# Reshaping a nanobody against a lipocalin-like protein

Target, a lipocalin-like domain-containing protein from Bacteroidales: MKKFLCFSLILLAFACASDPQKEMEKTIVGEWCNPYTYQSTGELKGFHFKKGGDCEAINIPSLELKSWEIKDGYLIVKGQEVAEDGTKEVYETKERIGLLTRDSLSLVVQEANPRLAFLYINAKKLKK

Starting binder, a nanobody (VHH): EVQLVESGGGLVQAGGSLRLSCVASGIDIEGSALAWYRQPPGNERDWVATIQGDATYYADSVKGRFTVSRDNAKNTLYLQMNSLEPEDTATYYCWDRELHIWGQGTLVTVSS

Backbone model:
Amino acid sequence: MKKFLCFSLILLAFACASDPQKEMEKTIVGEWCNPYTYQSTGELKGFHFKKGGDCEAINIPSLELKSWEIKDGYLIVKGQEVAEDGTKEVYETKERIGLLTRDSLSLVVQEANPRLAFLYINAKKLKK
Amino acid sequence: EVQLVESGGGLVQAGGSLRLSCVASGIDIEGSALAWYRQPPGNERDWVATIQGDATYYADSVKGRFTVSRDNAKNTLYLQMNSLEPEDTATYYCWDRELHIWGQGTLVTVSS
Repeated sequence: MKKFLCFSLILLAFACASDPQKEMEKTIVGEWCNPYTYQSTGELKGFHFKKGGDCEAINIPSLELKSWEIKDGYLIVKGQEVAEDGTKEVYETKERIGLLTRDSLSLVVQEANPRLAFLYINAKKLKK
Repeated sequence: EVQLVESGGGLVQAGGSLRLSCVASGIDIEGSALAWYRQPPGNERDWVATIQGDATYYADSVKGRFTVSRDNAKNTLYLQMNSLEPEDTATYYCWDRELHIWGQGTLVTVSS
């Protein structure tokens, strides 16, 4: 049995990154905005995912977001939706992550076709 | 107050056409990520079409027959439905991705 095979796989998988979920959690920290709203109106609109699991909405005044987490490739976001009279209702989403890179985040529209997704771009990239 | 209101549903013969409207108030939908869903009688809500900016996507069952579009000046999302079939009978809903809000729906009935 060749022990060299296990060593080679470890090298190809980046020695510092052993857990794909941990890498996604690191990468998703940042501000993620709808590129088309920015292109058409100049407004940054989207989500700020903070290290440690806190999150905020960006220019969506009806959302008071509280937390995010990634579990089994799903992004779970929790908070409250604020009505015009100030009453608050539970806001909770669970959406499959399609693509997540330094610059791009996609959230899947239909599980059977993960390329059909809503696109968000890192705000630092948009402002360039 | 943020609100989505669908209209334009009704009874139509197979092979006919309808245009649905979704008027938004309390938000500006320019560039927004929006979708149409439909719920056939006694069934679950199914995805129909998505628009985000200029990008549009369609379920295979409606591709080539349905067109989603947006009129920013009227703050309105449209669904043009052509070559309607009885299986298109459903309540049609518009949906805003960022807010996760739904309209109340508009009923489309396609008779054979």

The site combined a helical stretch around the target's Tyr36, strands bearing Glu95, Phe118 and Tyr120, and loops bearing Asn34, Lys45, Ile60 and Leu116. All three of the binder's hypervariable loops (CDRs) reached it, as did framework residue Trp47. Numbering runs sequentially along each chain and follows no antibody scheme.

Nothing was tested at the bench: all structures and effects on binding were computed. Each trial was built on and compared with the template, the best design up to that point.

## CDR3 and its neighbours

In trial 1, once p.Leu99Asp was introduced, the binder was predicted to hold about as tightly as before. Its Leu99 had rested on the target's Ile60. Aspartate gave up that hydrophobic contact for a salt bridge to the target's Lys45 and a backbone hydrogen bond to Ser62, and the pose shifted. Gains and losses apparently balanced, and the template was unchanged.

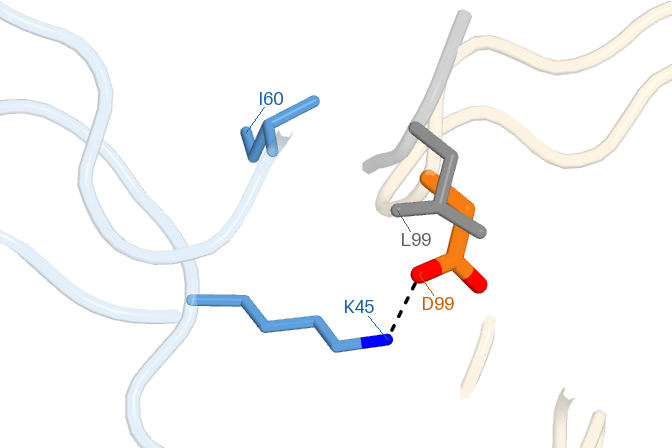
Close-up of p.Leu99Asp near the target's Lys45 and Ile60, the old binder laid onto the new pose, with the old side chain gray, the new one orange and target residues blue. Dashes in these pictures mark polar contacts in a single prediction; the description keeps to bonds found in a majority of the models.

Trial 2 brought p.Arg97Tyr, and the predicted hold on the target was far looser. The binder's Arg97 had formed a salt bridge with the target's Glu95 while lying against Phe118. The variant could not be placed reliably, so its contacts were unknown. Tyrosine can pack against a ring but has no positive charge, which suggested that the ion pair mattered.

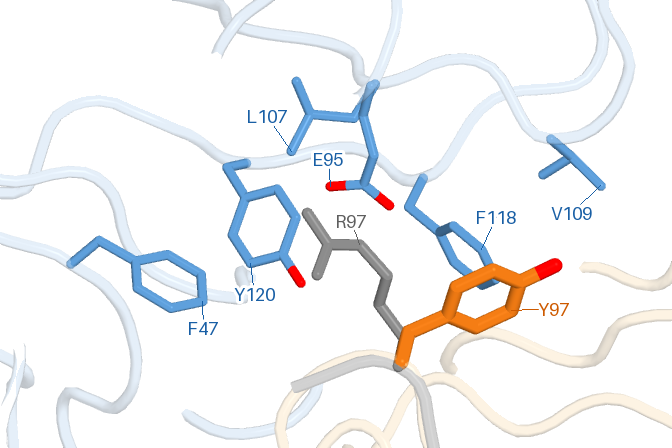
The p.Arg97Tyr variant laid onto the template's pose, near the target's Glu95, Phe118 and Tyr120.

In trial 3, the p.Leu99Val variant's predicted affinity decreased. Like aspartate, the shorter valine lost the target's Ile60 and made a backbone hydrogen bond to Ser62, but it could offer Lys45 no salt bridge in compensation, a plausible reason for the difference. The binder's neighbouring Glu98 also stopped packing on the target's Tyr120.

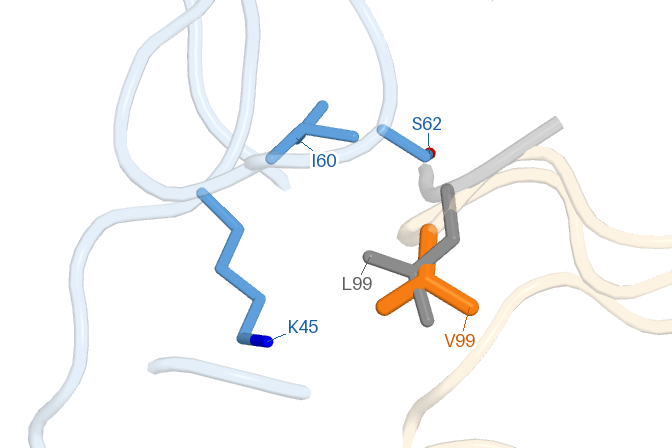
Close-up of p.Leu99Val with the target's Lys45, Ile60 and Ser62, the old binder laid onto the new pose.

Trial 4 paired p.Thr50Ile with p.Glu98Gln and, relative to the template, made the computed interaction far weaker. The binder's Thr50, in CDR2, had touched the target's Phe118. Its Glu98 had hydrogen-bonded to the target's Asn34 and Tyr120 and packed among Lys45, Phe47 and Ile60. No trustworthy pose emerged. Added bulk at 50 or lost charge at 98 could have been responsible.

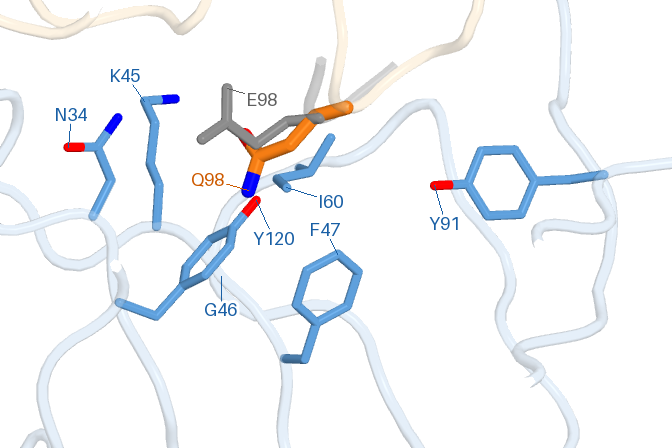
Close-up of p.Glu98Gln among the target's Asn34, Lys45, Phe47, Ile60 and Tyr120.

Under p.Glu98Trp, in trial 5, the modelled interface became weaker. The binder's placement was again uncertain. A large indole probably made a poor substitute for a carboxylate that could accept hydrogen bonds from the target's Asn34 and Tyr120 while sitting near the positive Lys45.

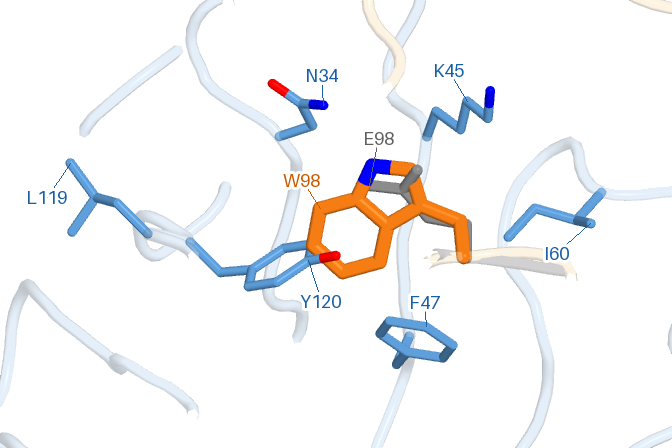
The p.Glu98Trp variant laid onto the template's pose, near the target's Asn34, Lys45 and Tyr120.

## Around the target's Tyr36 helix

Owing to p.Ser32Arg and p.Trp95Phe, combined in trial 6, the complex was predicted to weaken greatly. The binder's Ser32, in CDR1, had hydrogen-bonded to the target's Lys45, and its Trp95, in CDR3, had packed on Phe118. Arginine might have repelled the lysine, and phenylalanine offered a smaller ring, but the model found no dependable arrangement and neither replacement was tested alone.

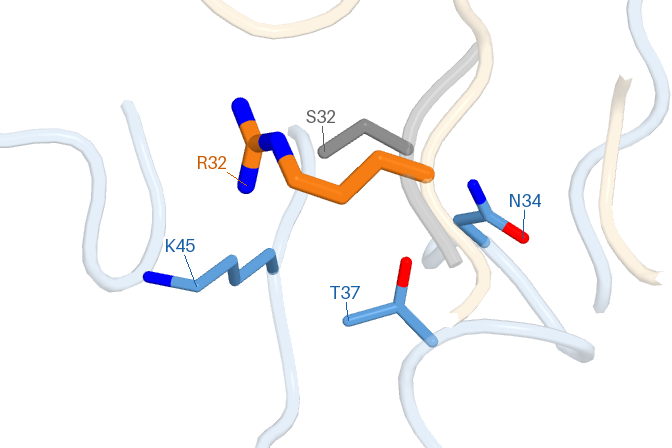
Close-up of p.Ser32Arg beside the target's Asn34, Thr37 and Lys45.

In trial 7, once p.Gly53Trp was introduced, the binder became a far weaker one by prediction. Its Gly53, in CDR2, had only grazed the target's Tyr36, and the variant had no reliable pose. There may have been no room for a large side chain beside the helix, or the loop may have needed a backbone shape that glycine adopts most easily.

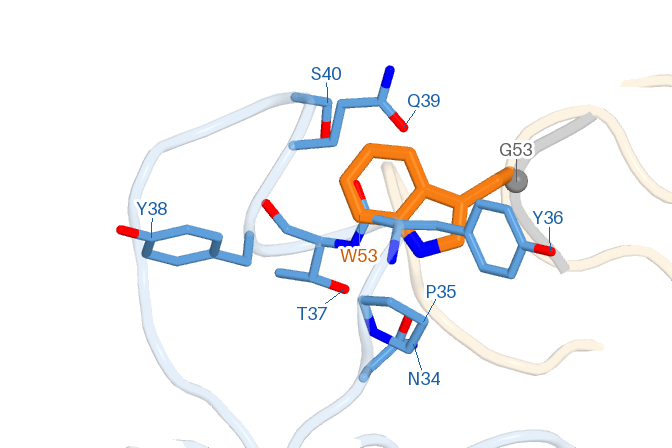
The p.Gly53Trp variant laid onto the template's pose, beside the target's Pro35, Tyr36 and Thr37.

Trial 8 joined p.Ser32Gln and p.Glu98Ser, and the expected hold was looser. The replacements lengthened the binder side chain that had bonded to the target's Lys45, and shortened and neutralized the one that had reached Asn34 and Tyr120. Both new residues were polar, but hydrogen bonds also require the right reach. With the pose unresolved, their separate effects could not be judged.

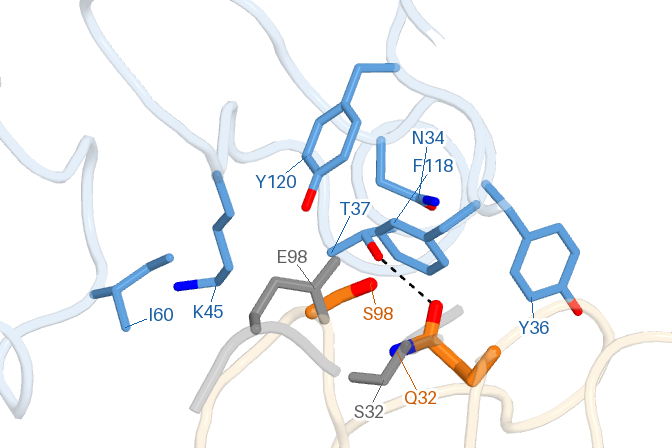
Close-up of p.Ser32Gln and p.Glu98Ser with the target's Asn34, Thr37, Lys45 and Tyr120.

In trial 9, the p.Glu30Arg variant's predicted affinity increased. The binder's Glu30, in CDR1, had leaned on the target's Ser40. Arginine lay against Thr41 instead, and its backbone hydrogen-bonded to Thr37. No salt bridge appeared there, so a better fit along the helix was a likelier explanation than a specific charge pair. This variant became the template, carrying Arg30 forward.

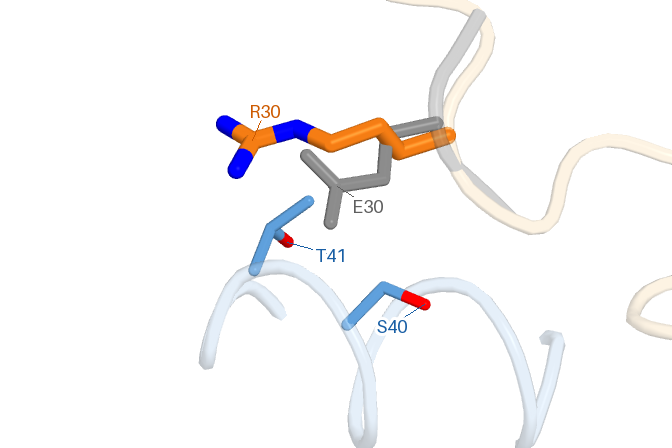
Close-up of p.Glu30Arg by the target's Ser40 and Thr41.

## Polar contacts of CDR1 and CDR3

Trial 10 combined p.Arg30Asn and p.Arg97Asp, making the computed interaction far weaker than the template's. One replacement removed the binder's long side chain from the target's Thr41; the other put an acid where arginine had paired with the target's Glu95. Repulsion would be consistent with trial 2, but this remained an inference, since two residues changed and no credible pose resulted.

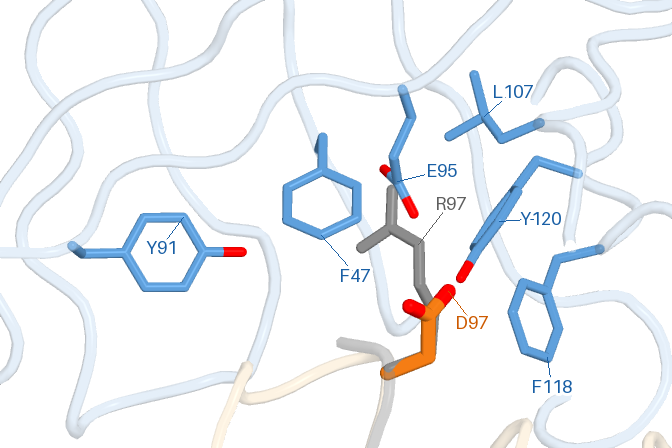
The variant with p.Arg97Asp laid onto the template's pose, near the target's Glu95, Phe118 and Tyr120.

Under p.Glu98Asp, in trial 11, the predicted interface became far weaker. Aspartate kept the charge but was one methylene shorter. It still hydrogen-bonded to the target's Asn34, and added a bond to Thr37, but lost both the bond and the packing with Tyr120. The binder's Arg97 took up a bond to Tyr120 while packing less on the target's Glu95. In this template, reach seemed to matter as well as charge.

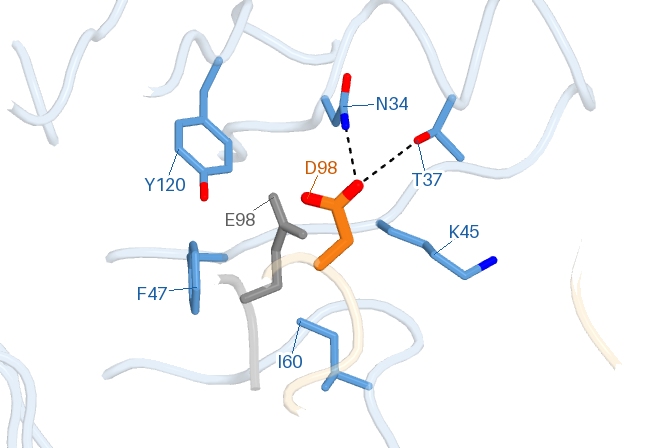
Close-up of p.Glu98Asp with the target's Asn34, Thr37, Lys45 and Tyr120.

Owing to p.Ser32Asn, in trial 12, the modelled complex weakened. In this template the binder's Ser32 only brushed the target's Asn34, Thr37 and Lys45. Asparagine gained a hydrogen bond to Thr37, but elsewhere the binder's Gln52 lost its bond to Asn34, its Glu1 a backbone bond to Glu84, and its Trp47 the contact with Val109. Other contacts formed too, so the cause was unclear, though the larger residue may have nudged the binder out of position.

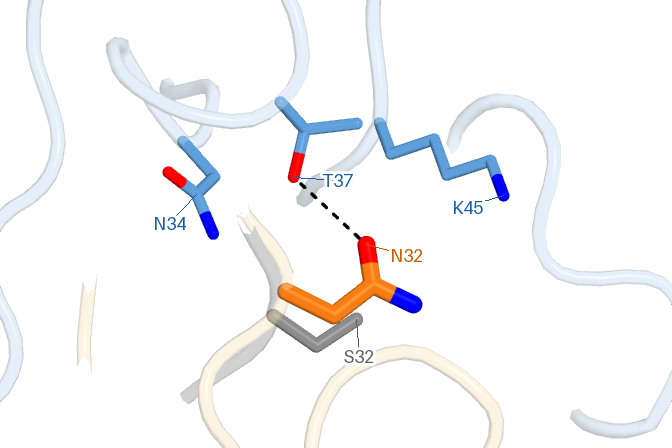
Close-up of p.Ser32Asn near the target's Asn34, Thr37 and Lys45.

## From the Leu116 loop across to Lys45

In trial 13, once p.Tyr57Ser was introduced, the binder was predicted to bind more tightly. Its Tyr57, in CDR2, had packed on the target's Leu116, which serine scarcely reached. Meanwhile the binder's Thr50 gained contact with the target's Val109. Removing the ring may have let CDR2 settle better, although the contacts only partly explained the gain. The design with Arg30 and Ser57 became the template.

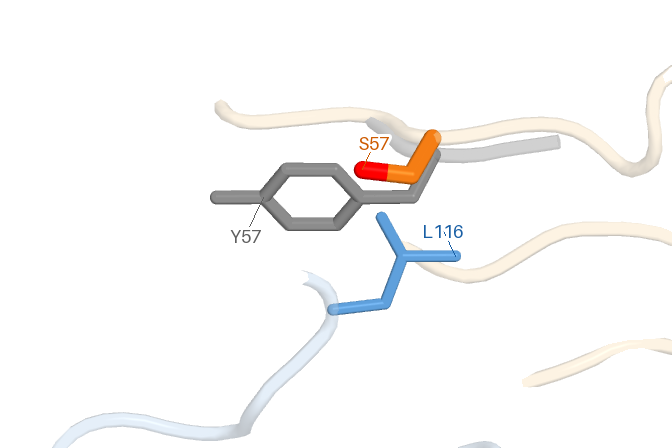
Close-up of p.Tyr57Ser beside the target's Leu116.

Trial 14 made p.Gly31Ala and p.Ile101Leu together, and the computed hold was far looser. The binder's Ala31 kept the backbone hydrogen bond to the target's Asn34 and added packing on Tyr36, while Leu101, like isoleucine before it, hardly met the target's Glu81. However, the binder's Arg30 lost its backbone bond to Thr37, and its Gln52 came away from Asn34. The added methyl might have disturbed this region, but a contribution from Leu101 could not be excluded.

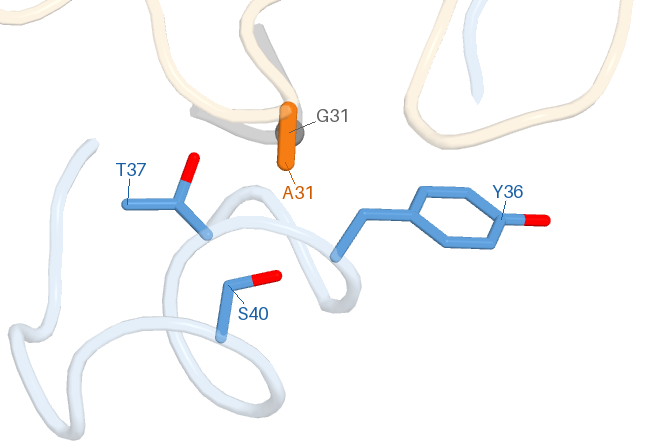
Close-up of p.Gly31Ala near the target's Tyr36, Thr37 and Ser40.

In trial 15, the variant with p.Arg97Ile and p.His100Tyr showed a large drop in predicted affinity. Isoleucine could not reproduce the binder's salt bridge to the target's Glu95, and tyrosine enlarged a ring that had rested on the target's Tyr91 and Thr93. The pose was too uncertain to interpret. The result matched the other losses of Arg97, without showing whether Tyr100 was tolerable.

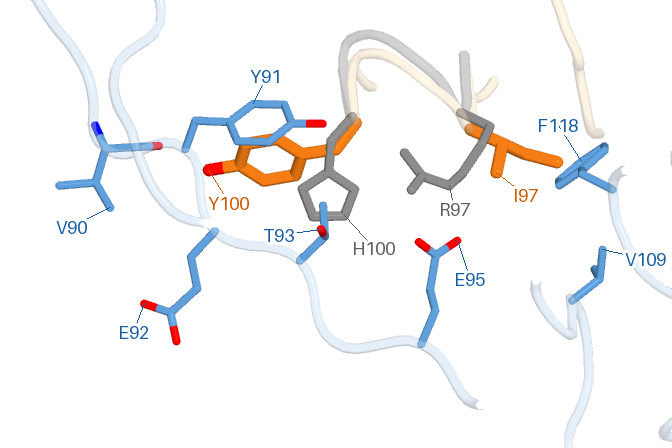
The variant with p.Arg97Ile and p.His100Tyr laid onto the template's pose, near the target's Tyr91, Thr93, Glu95 and Phe118.

Relative to the template, p.Gly53Glu in trial 16 made the expected interaction far weaker. As with tryptophan, no convincing pose was found for a side chain where the binder's glycine had skimmed the target's Tyr36. That an acid and an aromatic fared alike pointed to limited space or backbone geometry as the constraint.

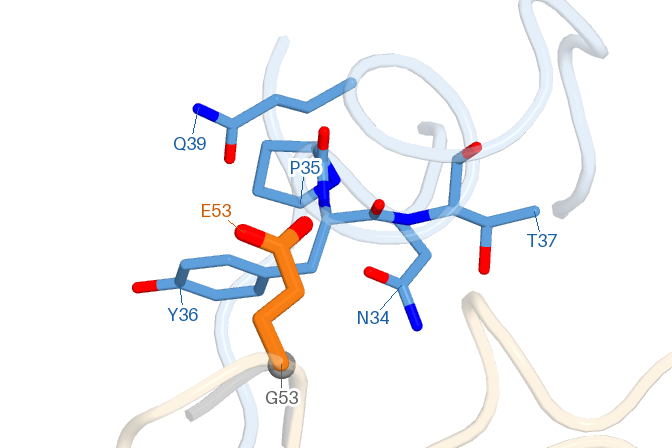
The p.Gly53Glu variant laid onto the template's pose, beside the target's Asn34, Tyr36 and Gln39.

Under p.Glu98Asp and p.Leu99Asp together, in trial 17, the predicted interface became stronger. The binder's Asp98 kept a hydrogen bond to the target's Asn34 but gave up glutamate's contacts with Lys45, Phe47, Tyr91 and Tyr120. Its Asp99 left the target's Ile60 for a salt bridge to Lys45 and a backbone bond to Ser62. Across the interface, the binder's Trp47 traded Val109 for Asn113 and Arg115, and its Ser57 met Arg115, while its Arg30 and Ser32 lost their bonds to Thr37 and Lys45, respectively.

Alone, and in earlier templates, Asp98 had been strongly unfavorable and Asp99 neutral. Asp99 may have taken over at the target's Lys45 as residue 98 withdrew, or Ser57 may have allowed a different fit. Both replacements were kept.

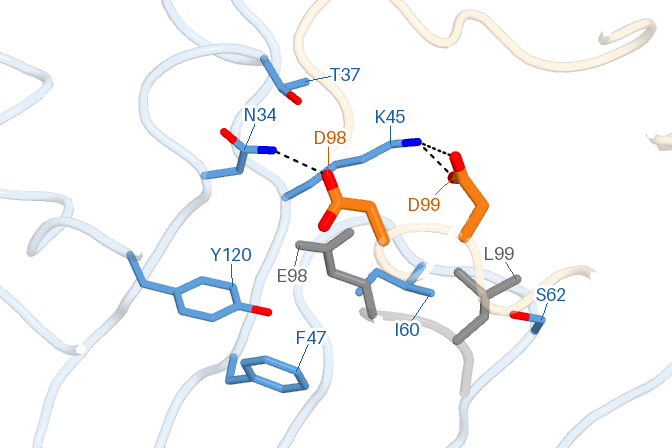
Close-up of p.Glu98Asp and p.Leu99Asp with the target's Asn34, Lys45, Ile60, Ser62 and Tyr120.

## The interface as a whole

The best design overall carried p.Glu30Arg, p.Tyr57Ser, p.Glu98Asp and p.Leu99Asp. It was predicted to bind far better than the starting nanobody, with a confidently modelled interface.

Final binder: EVQLVESGGGLVQAGGSLRLSCVASGIDIRGSALAWYRQPPGNERDWVATIQGDATSYADSVKGRFTVSRDNAKNTLYLQMNSLEPEDTATYYCWDRDDHIWGQGTLVTVSS

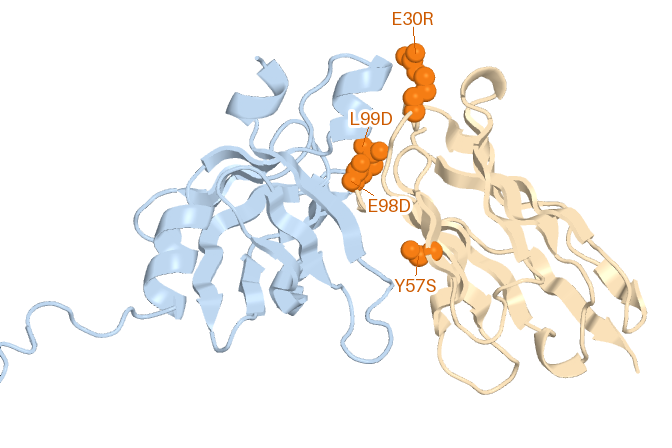
The whole final complex, with the target pale blue, the binder pale orange and the side chains that differ from the start as orange spheres.

The predictions favored a binder that covered the target's Phe118 and answered the charges around it. The binder's Ala33, Thr50, Gln52, Trp95 and Arg97 all packed on that ring. Arg97 also paired with the target's Glu95, and every variant lacking it fared far worse, arguing for a long, positive side chain there. The binder's Gly31 backbone, Gln52 and Asp98 supplied hydrogen bonds to the target's Asn34, while its Asp99 and framework Asp60 formed salt bridges with Lys45 and Arg115, respectively.

At binder position 98 the models favored an acid: glutamate beside Leu99, or aspartate beside Asp99 in the design bearing Ser57. At the edges they preferred arginine at 30, along the target's helix, and a small serine at 57. They argued against bulk at Gly53, larger residues at Ser32, valine at 99, and shortening Glu98 alone. Above all, they favored judging neighbouring positions together, since an added contact was no guarantee of a better predicted interface.